The target is a pyrin domain-containing protein from Sauria, and the sequence used may be just one domain of it. The site is a largely helical surface where hydrophobic side chains lie among acidic and basic ones, with loop residues alongside.

Target sequence: MEKTVKDHLVYKIRELGQDELKEFKSKLNTFPVKEGYNRIPWGELEKADVLDVVRKLIGYYKEDYAVEVTVKLLTDINKRDLAERLLKETGTALQRESGSSIVSPKQPIHLGNTS

Starting nanobody (VHH): EVQLVESGGGLVQPGGSLTLSCAASGFSFILFDMAWYRQAPGKKRELVAGISIVGTTDYADSVKGRFTISRDNAKNSVYLQMNSLRAEDTAVYYCAAGEFTYTYDEAAADYWGQGTLVTVSS

The predicted pose of the binder on its target:
């Protein structure tokens, strides 16, 4: 059974100890989010357990940006191995062609039919 | 040792195309946002394109629709496909790695390449 992005986030954030989770939530509250997104207010994070934090991440940032934010936060709290595993396991290269070879997007795609 | 090595620069006619490559080593490439900057003679270095650790791209207005940034995490490489080149694209192009936080402020770059010259002239 293939794990979802949500599953990967839960599994990685669960590896944090209590103090690390507090630091993670604090940095998440103040994370400099990109244009078009809102910061998650402290009132929504203060009492949040791991499942709540992951729901907030995905709800506020969608899956791709939620992974990016989480990886950067894990890196900031000195959990680089965990950050690398999360990024590899969520398959960002499989979602988009960012990890694929050089592409020429002008080429017509030869489809067998159209729906 | 950390290295970013650009290649693919050269002389090209207006309207032509060129692909720049940047090969990275000595650091955990997958954890870094990557960007291309350029510097024309007598001008400030400016952002051309950036690509985040999850593949989200950003482009300077002057190159949108003409340039495409991509990355290949398996090859520790980032690329810049440059189409419809113009004389004003003449510059030294630099590859950079950092935690750019979507603004791509060059002060956030941790590592820089040596640059590769692109000359667009008739």
């Amino acid at each position: 059974m293939e794990k979802t992005v949500k599953d990967h986030l839960v599994y990685k954030i669960r590896e944090l100890g209590q103090d690390e989770l507090k630091e993670f939530k604090s940095k998440l509250n103040t994370f400099p989010v990109k244009e078009g997104y809102n910061r998650i207010p402290w009132g929504e994070l203060e009492k949040a357990d791991v499942l709540d934090v992951v729901r907030k991440l995905i709800g506020y940032y969608k899956e791709d940006y939620a992974v990016e934010v989480t990886v950067k936060l894990l890196t900031d709290i000195n959990k680089r191995d965990l950050a690398e595993r999360l990024l590899k396991e969520t398959g960002t290269a499989l979602q988009r062609e960012s990890g694929s070879s050089i592409v020429s997007p002008k080429q017509p795609i030869h489809l067998g039919n159209t729906s | 040792e950390v290295q970013l090595v650009e290649s693919g620069g050269g002389l090209v006619q207006p309207g032509g195309s060129l692909t720049l490559s940047c090969a990275a080593s000595g650091f955990s490439f997958i954890l870094f946002d990557m960007a291309w900057y350029r510097q024309a003679p007598g001008k400030k270095r400016e952002l051309v394109a950036g690509i985040s650790i999850v593949g989200t791209t950003d482009y300077a207005d002057s190159v949108k629709g003409r340039f495409t940034i991509s990355r290949d995490n398996a090859k520790n490489s980032v690329y810049l496909q440059m189409n419809s080149l113009r004389a004003e694209d003449t510059a030294v192009y630099y590859c950079a790695a950092g935690e750019f936080t979507y603004t791509y402020d060059e002060a956030a770059a941790d590592y820089w390449g040596q640059g590769t010259l692109v000359t667009v002239s008739s």

Residues are numbered sequentially along each chain, without an antibody scheme. All structures and outcomes here are computed, and none has been tested experimentally.

We begin with S52D in binder CDR2, where the serine only grazes target E68. Predicted affinity decreases. The aspartate forms a salt bridge with target K34 but also presses against E68, and repulsion between the carboxylates probably outweighs the new pairing.

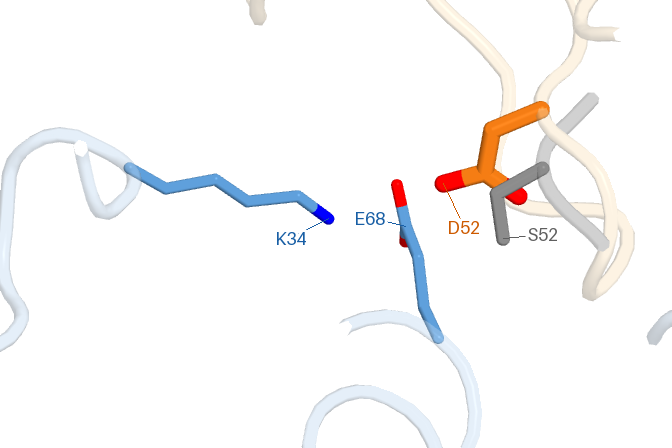
S52D with target K34 and E68, showing the old side chain in gray, the new one in orange and target residues in blue. In every panel, a dashed line is a polar contact in that particular model; the text goes by what most predictions agree on, which may be fewer bonds.

In CDR1, I30T replaces an isoleucine that rests against target E84, L87 and K88. The modelled interface deteriorates. Threonine just brushes E84 and L87, and as the pose shifts, binder I53 loses target L87 and binder V54 loses target V67. A smaller, more polar side chain seems unable to fill this space.

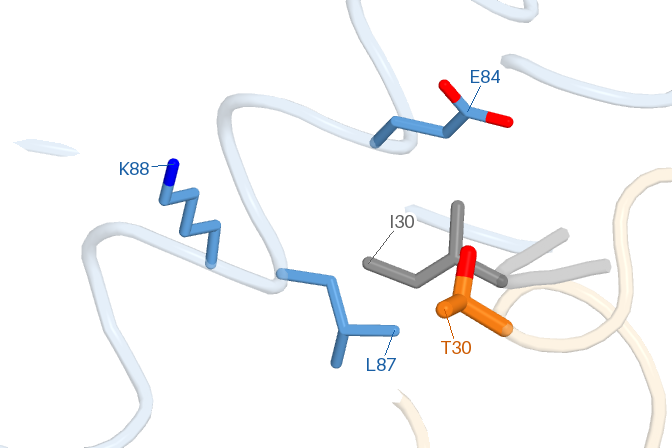
I30T with target E84, L87 and K88.

Next door, L31Y changes a leucine lying against target R80, A83 and E84. Predicted binding is much weaker. The variant cannot be placed reliably on the target, so there are no contacts to interpret, though the ring may simply be too large.

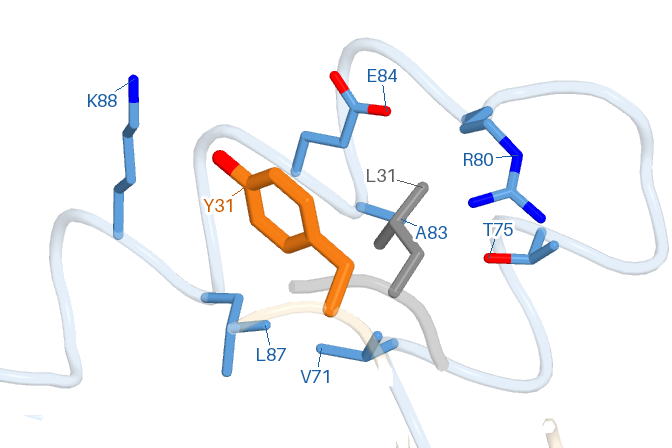
L31Y with nearby target residues, including R80, A83 and E84.

V54Y puts tyrosine at a CDR2 position that contacts target V67 and E68. Here predicted affinity decreases. The tyrosine hydrogen-bonds to target D64 and lies against D64, E68 and L94, but leaves V67. The new contacts apparently do not make up for the compact hydrophobic fit of valine.

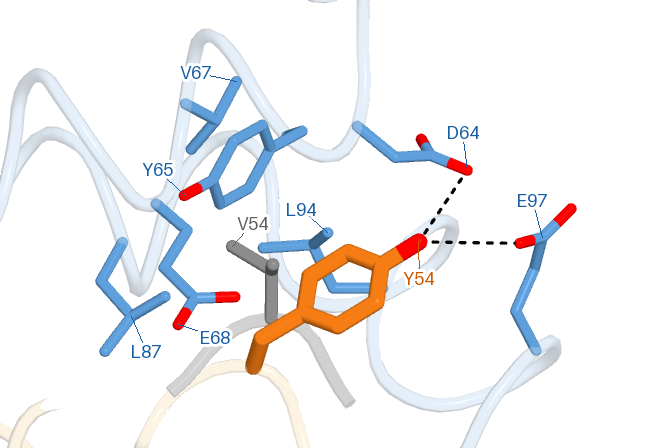
V54Y among target residues including D64, V67, E68 and L94.

The substitution I53F alters the adjacent isoleucine, which sits among target E68, V71, K72 and L87. The result is weaker predicted binding. Phenylalanine reaches the same residues, but the pose shifts and binder V54 comes off target V67, suggesting that the ring is accommodated at its neighbour's expense.

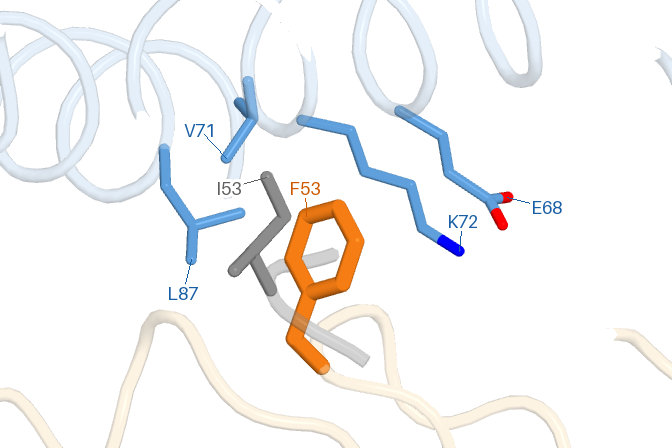
I53F with target E68, V71, K72 and L87.

I30Y returns to the CDR1 isoleucine that meets target E84, L87 and K88. The modelled interface deteriorates. Tyrosine hydrogen-bonds to target T75 and contacts V71, R80, E84 and L87. As with threonine, the K88 contact disappears and binder I53 loses target L87, so isoleucine's shape may help seat both loops.

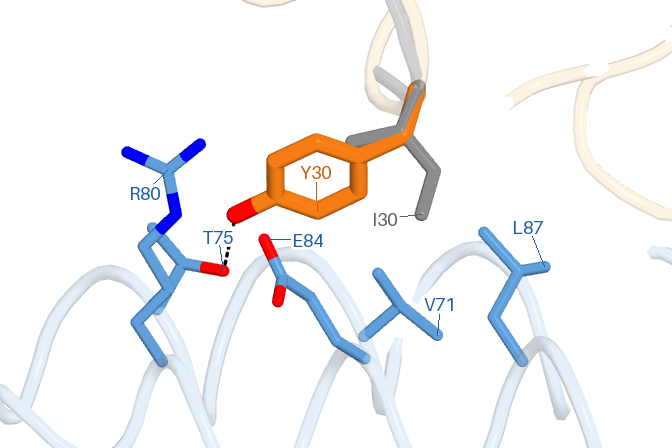
I30Y, with the old binder laid onto the new pose, beside target V71, T75, R80, E84 and L87.

In CDR3, A109V changes an alanine that makes no consistent contact with the target. Predicted affinity increases, and this variant becomes the working design. Valine makes no consistent contact either, but the pose shifts: binder T101 now meets target F31 and P32, and binder E99 is no longer near the like-charged target D76. The benefit is presumably indirect, perhaps through the way CDR3 is held.

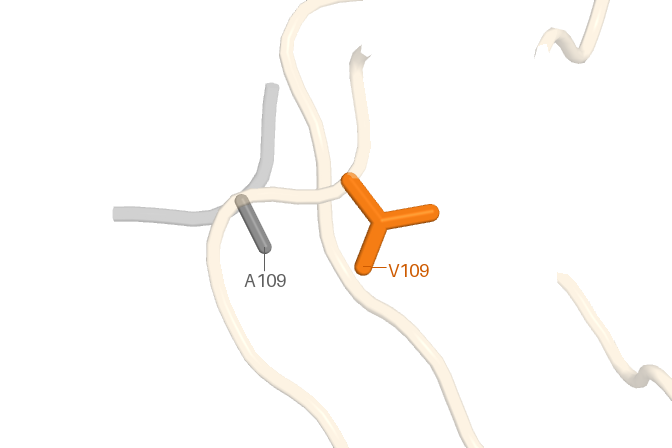
A109V, with no target residue close enough to be drawn.

On that background, D33W replaces a CDR1 aspartate that forms a salt bridge with target K72 while sitting near the acidic target E68. Predicted affinity decreases sharply. Tryptophan finds no stable partner and the binder adopts a different pose. The salt bridge probably matters more than the nearby repulsion, although bulk may also contribute.

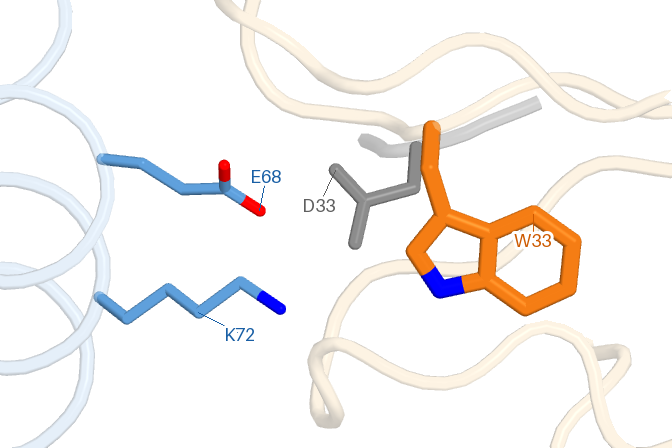
D33W with target E68 and K72.

I53W brings tryptophan to the CDR2 position surrounded by target E68, V71, K72 and L87. Predicted binding is far weaker, and no reliable binding geometry emerges. Taken with phenylalanine, this suggests a space that fits isoleucine and tolerates rings less as they grow.

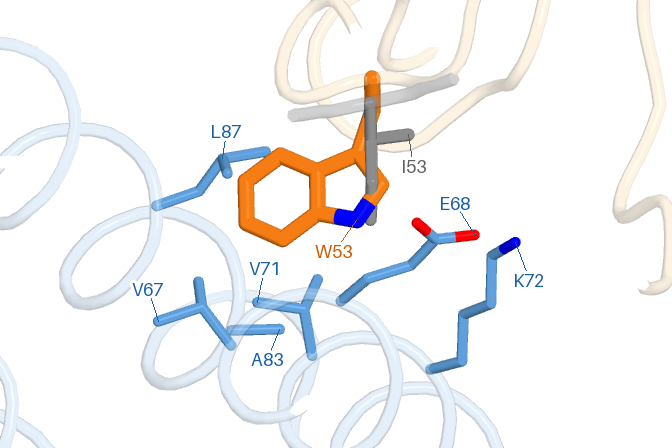
I53W laid onto the earlier design's pose, with target residues including E68, V71, K72 and L87.

S52K revisits the CDR2 serine, which in the working design hydrogen-bonds to target E68. The modelled interface deteriorates markedly. Lysine makes a salt bridge with E68 but comes close to target K34. This mirrors the aspartate variant: with opposite target charges nearby, either charge on the binder seems to buy an attraction at the price of a repulsion.

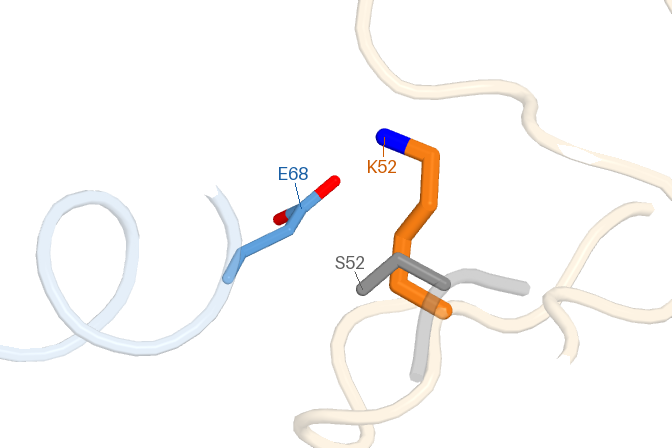
S52K with target E68.

With D33F, phenylalanine takes the place of the aspartate paired with target K72 and close to E68. There is a large decrease in predicted affinity. The ring holds no lasting contact. Binder E99 gains a salt bridge to target R80 and binder Y102 meets target P32, but binder I53 and F100 both lose K72, and binder T101 loses target F31. Both aromatic replacements thus point to the aspartate's salt bridge as a likely anchor.

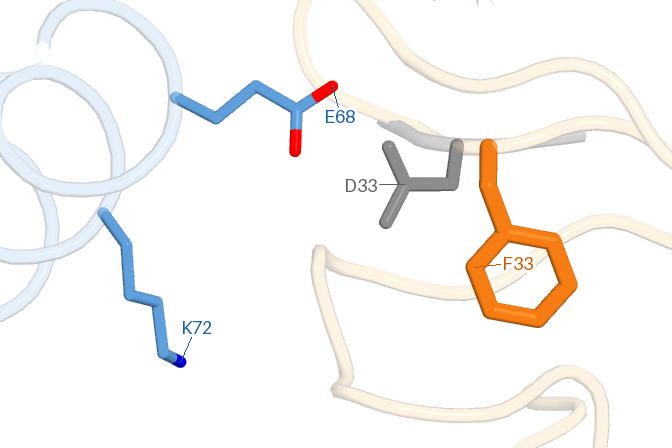
D33F with target E68 and K72.

S28H changes a CDR1 serine that hydrogen-bonds to target E84. Predicted binding is essentially unchanged, and the working design keeps serine. Histidine only skims E84, which suggests that the serine's hydrogen bond contributes little.

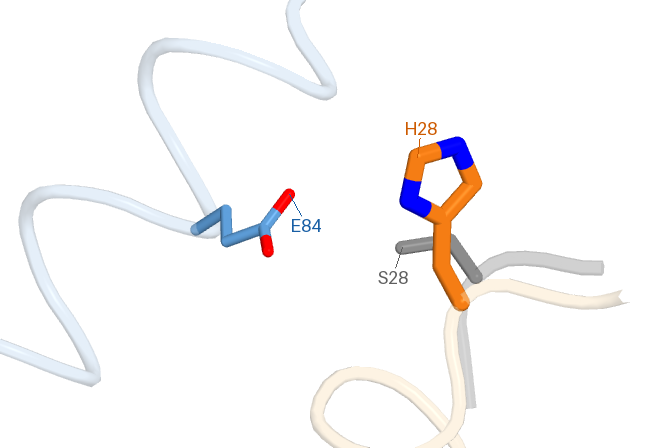
S28H with target E84.

S28R exchanges that same serine, with its hydrogen bond to target E84, for arginine. Predicted binding is stronger, and the substitution joins A109V in the working design. Arginine forms salt bridges with target D81 and E84 and lies along R80. Its length and positive charge probably let it engage this acidic pair as neither serine nor histidine can.

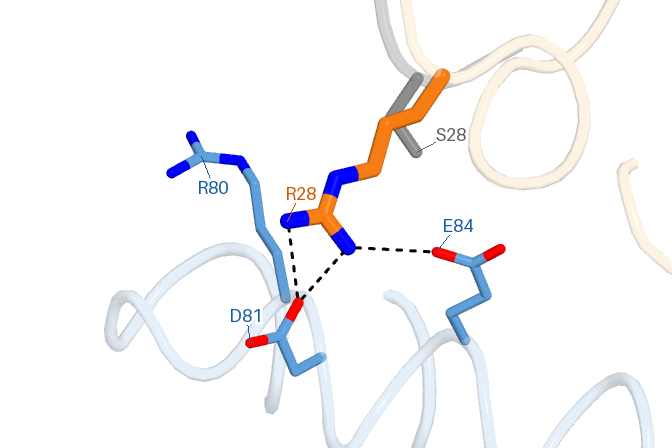
S28R with target R80, D81 and E84.

S52T adds a methyl group to the CDR2 serine hydrogen-bonded to target E68. Predicted affinity stays about level, so serine is retained. Threonine rests against E68 without the hydrogen bond. A small, neutral side chain appears acceptable where the charged ones are not.

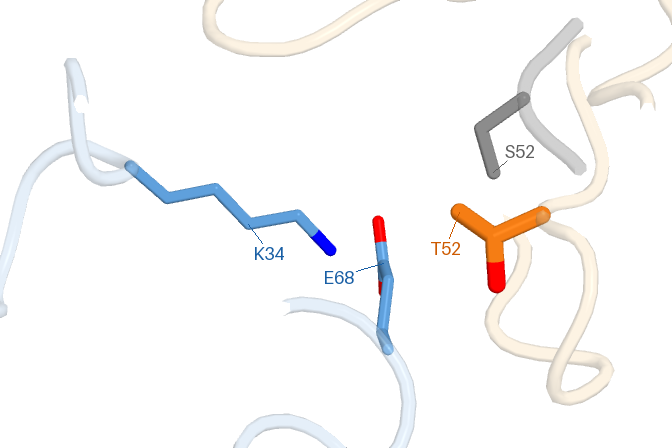
S52T with target K34 and E68.

V54H replaces the CDR2 valine touching target V67 and E68. The modelled interface deteriorates substantially. Histidine hydrogen-bonds to the backbone of target D64 and contacts D64, E68 and L94. Like tyrosine, it gives up V67, which again looks like the more valuable contact.

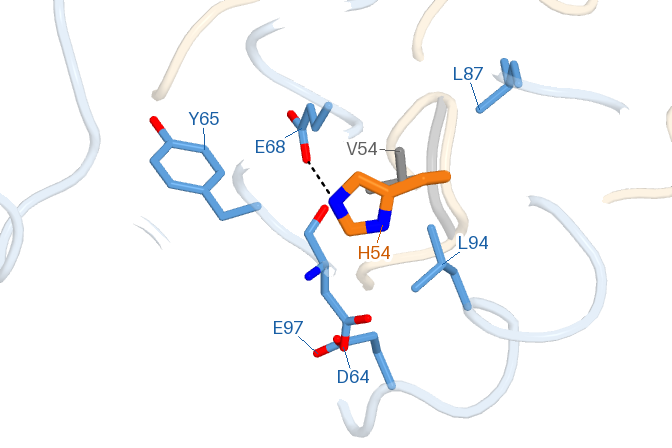
V54H, with the old binder laid onto the new pose, among target residues including D64, E68 and L94.

In CDR3, G98L adds a side chain where glycine has no persistent target contact. Predicted binding is weaker. Leucine has no persistent contact either, but the pose shifts. Binder E99 and F100 reach target T75, and E99 pairs with target R80, while F100 loses its backbone hydrogen bond to target K72 and binder T101 leaves target P32. Glycine may permit a more suitable loop shape, though the contacts alone do not settle this.

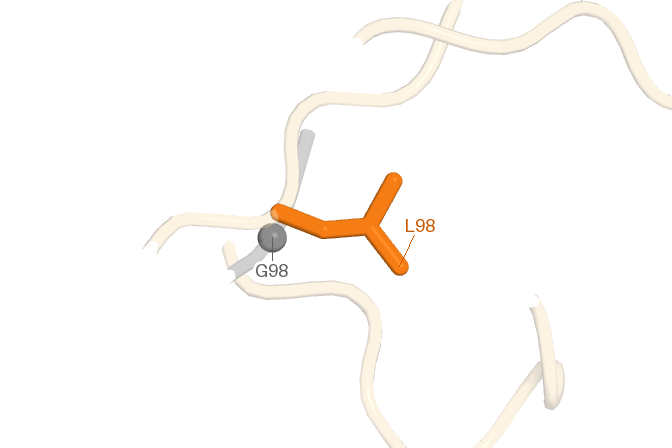
G98L, with no target residue near enough to be drawn.

The best design overall carries S28R and A109V. Its predicted binding is much stronger than that of the starting nanobody, and its interface is modelled with confidence.

Final sequence: EVQLVESGGGLVQPGGSLTLSCAASGFRFILFDMAWYRQAPGKKRELVAGISIVGTTDYADSVKGRFTISRDNAKNSVYLQMNSLRAEDTAVYYCAAGEFTYTYDEAAVDYWGQGTLVTVSS

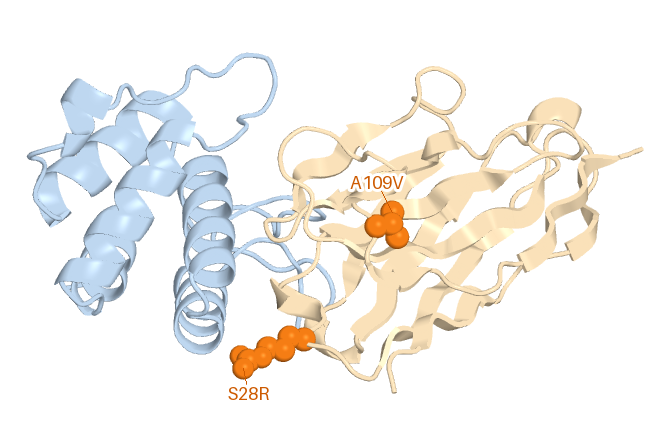
The whole final complex, with the target in pale blue, the binder in pale orange and the S28R and A109V side chains as orange spheres.

For this target, the predictions favor aliphatic side chains against the helices. Binder I30 and I53 share target L87, binder L31 covers target A83, and binder V54 meets target V67. Charges are favored where they complement the surface, with binder R28 reaching target D81 and E84, and binder D33 pairing with target K72. Binder position 52, near target K34 and E68, is best kept small and neutral.

In CDR3, the predictions favor glycine at 98 and valine at 109. Neither contacts the target consistently, but with them the backbone of binder F100 bonds to target K72, binder T101 rests on target F31 and P32, and binder Y102 also meets P32. The changes to avoid in the binder are aromatic rings at 30, 31, 33, 53 and 54, threonine at 30, either charge at 52 and leucine at 98, even where they bring a new hydrogen bond or salt bridge.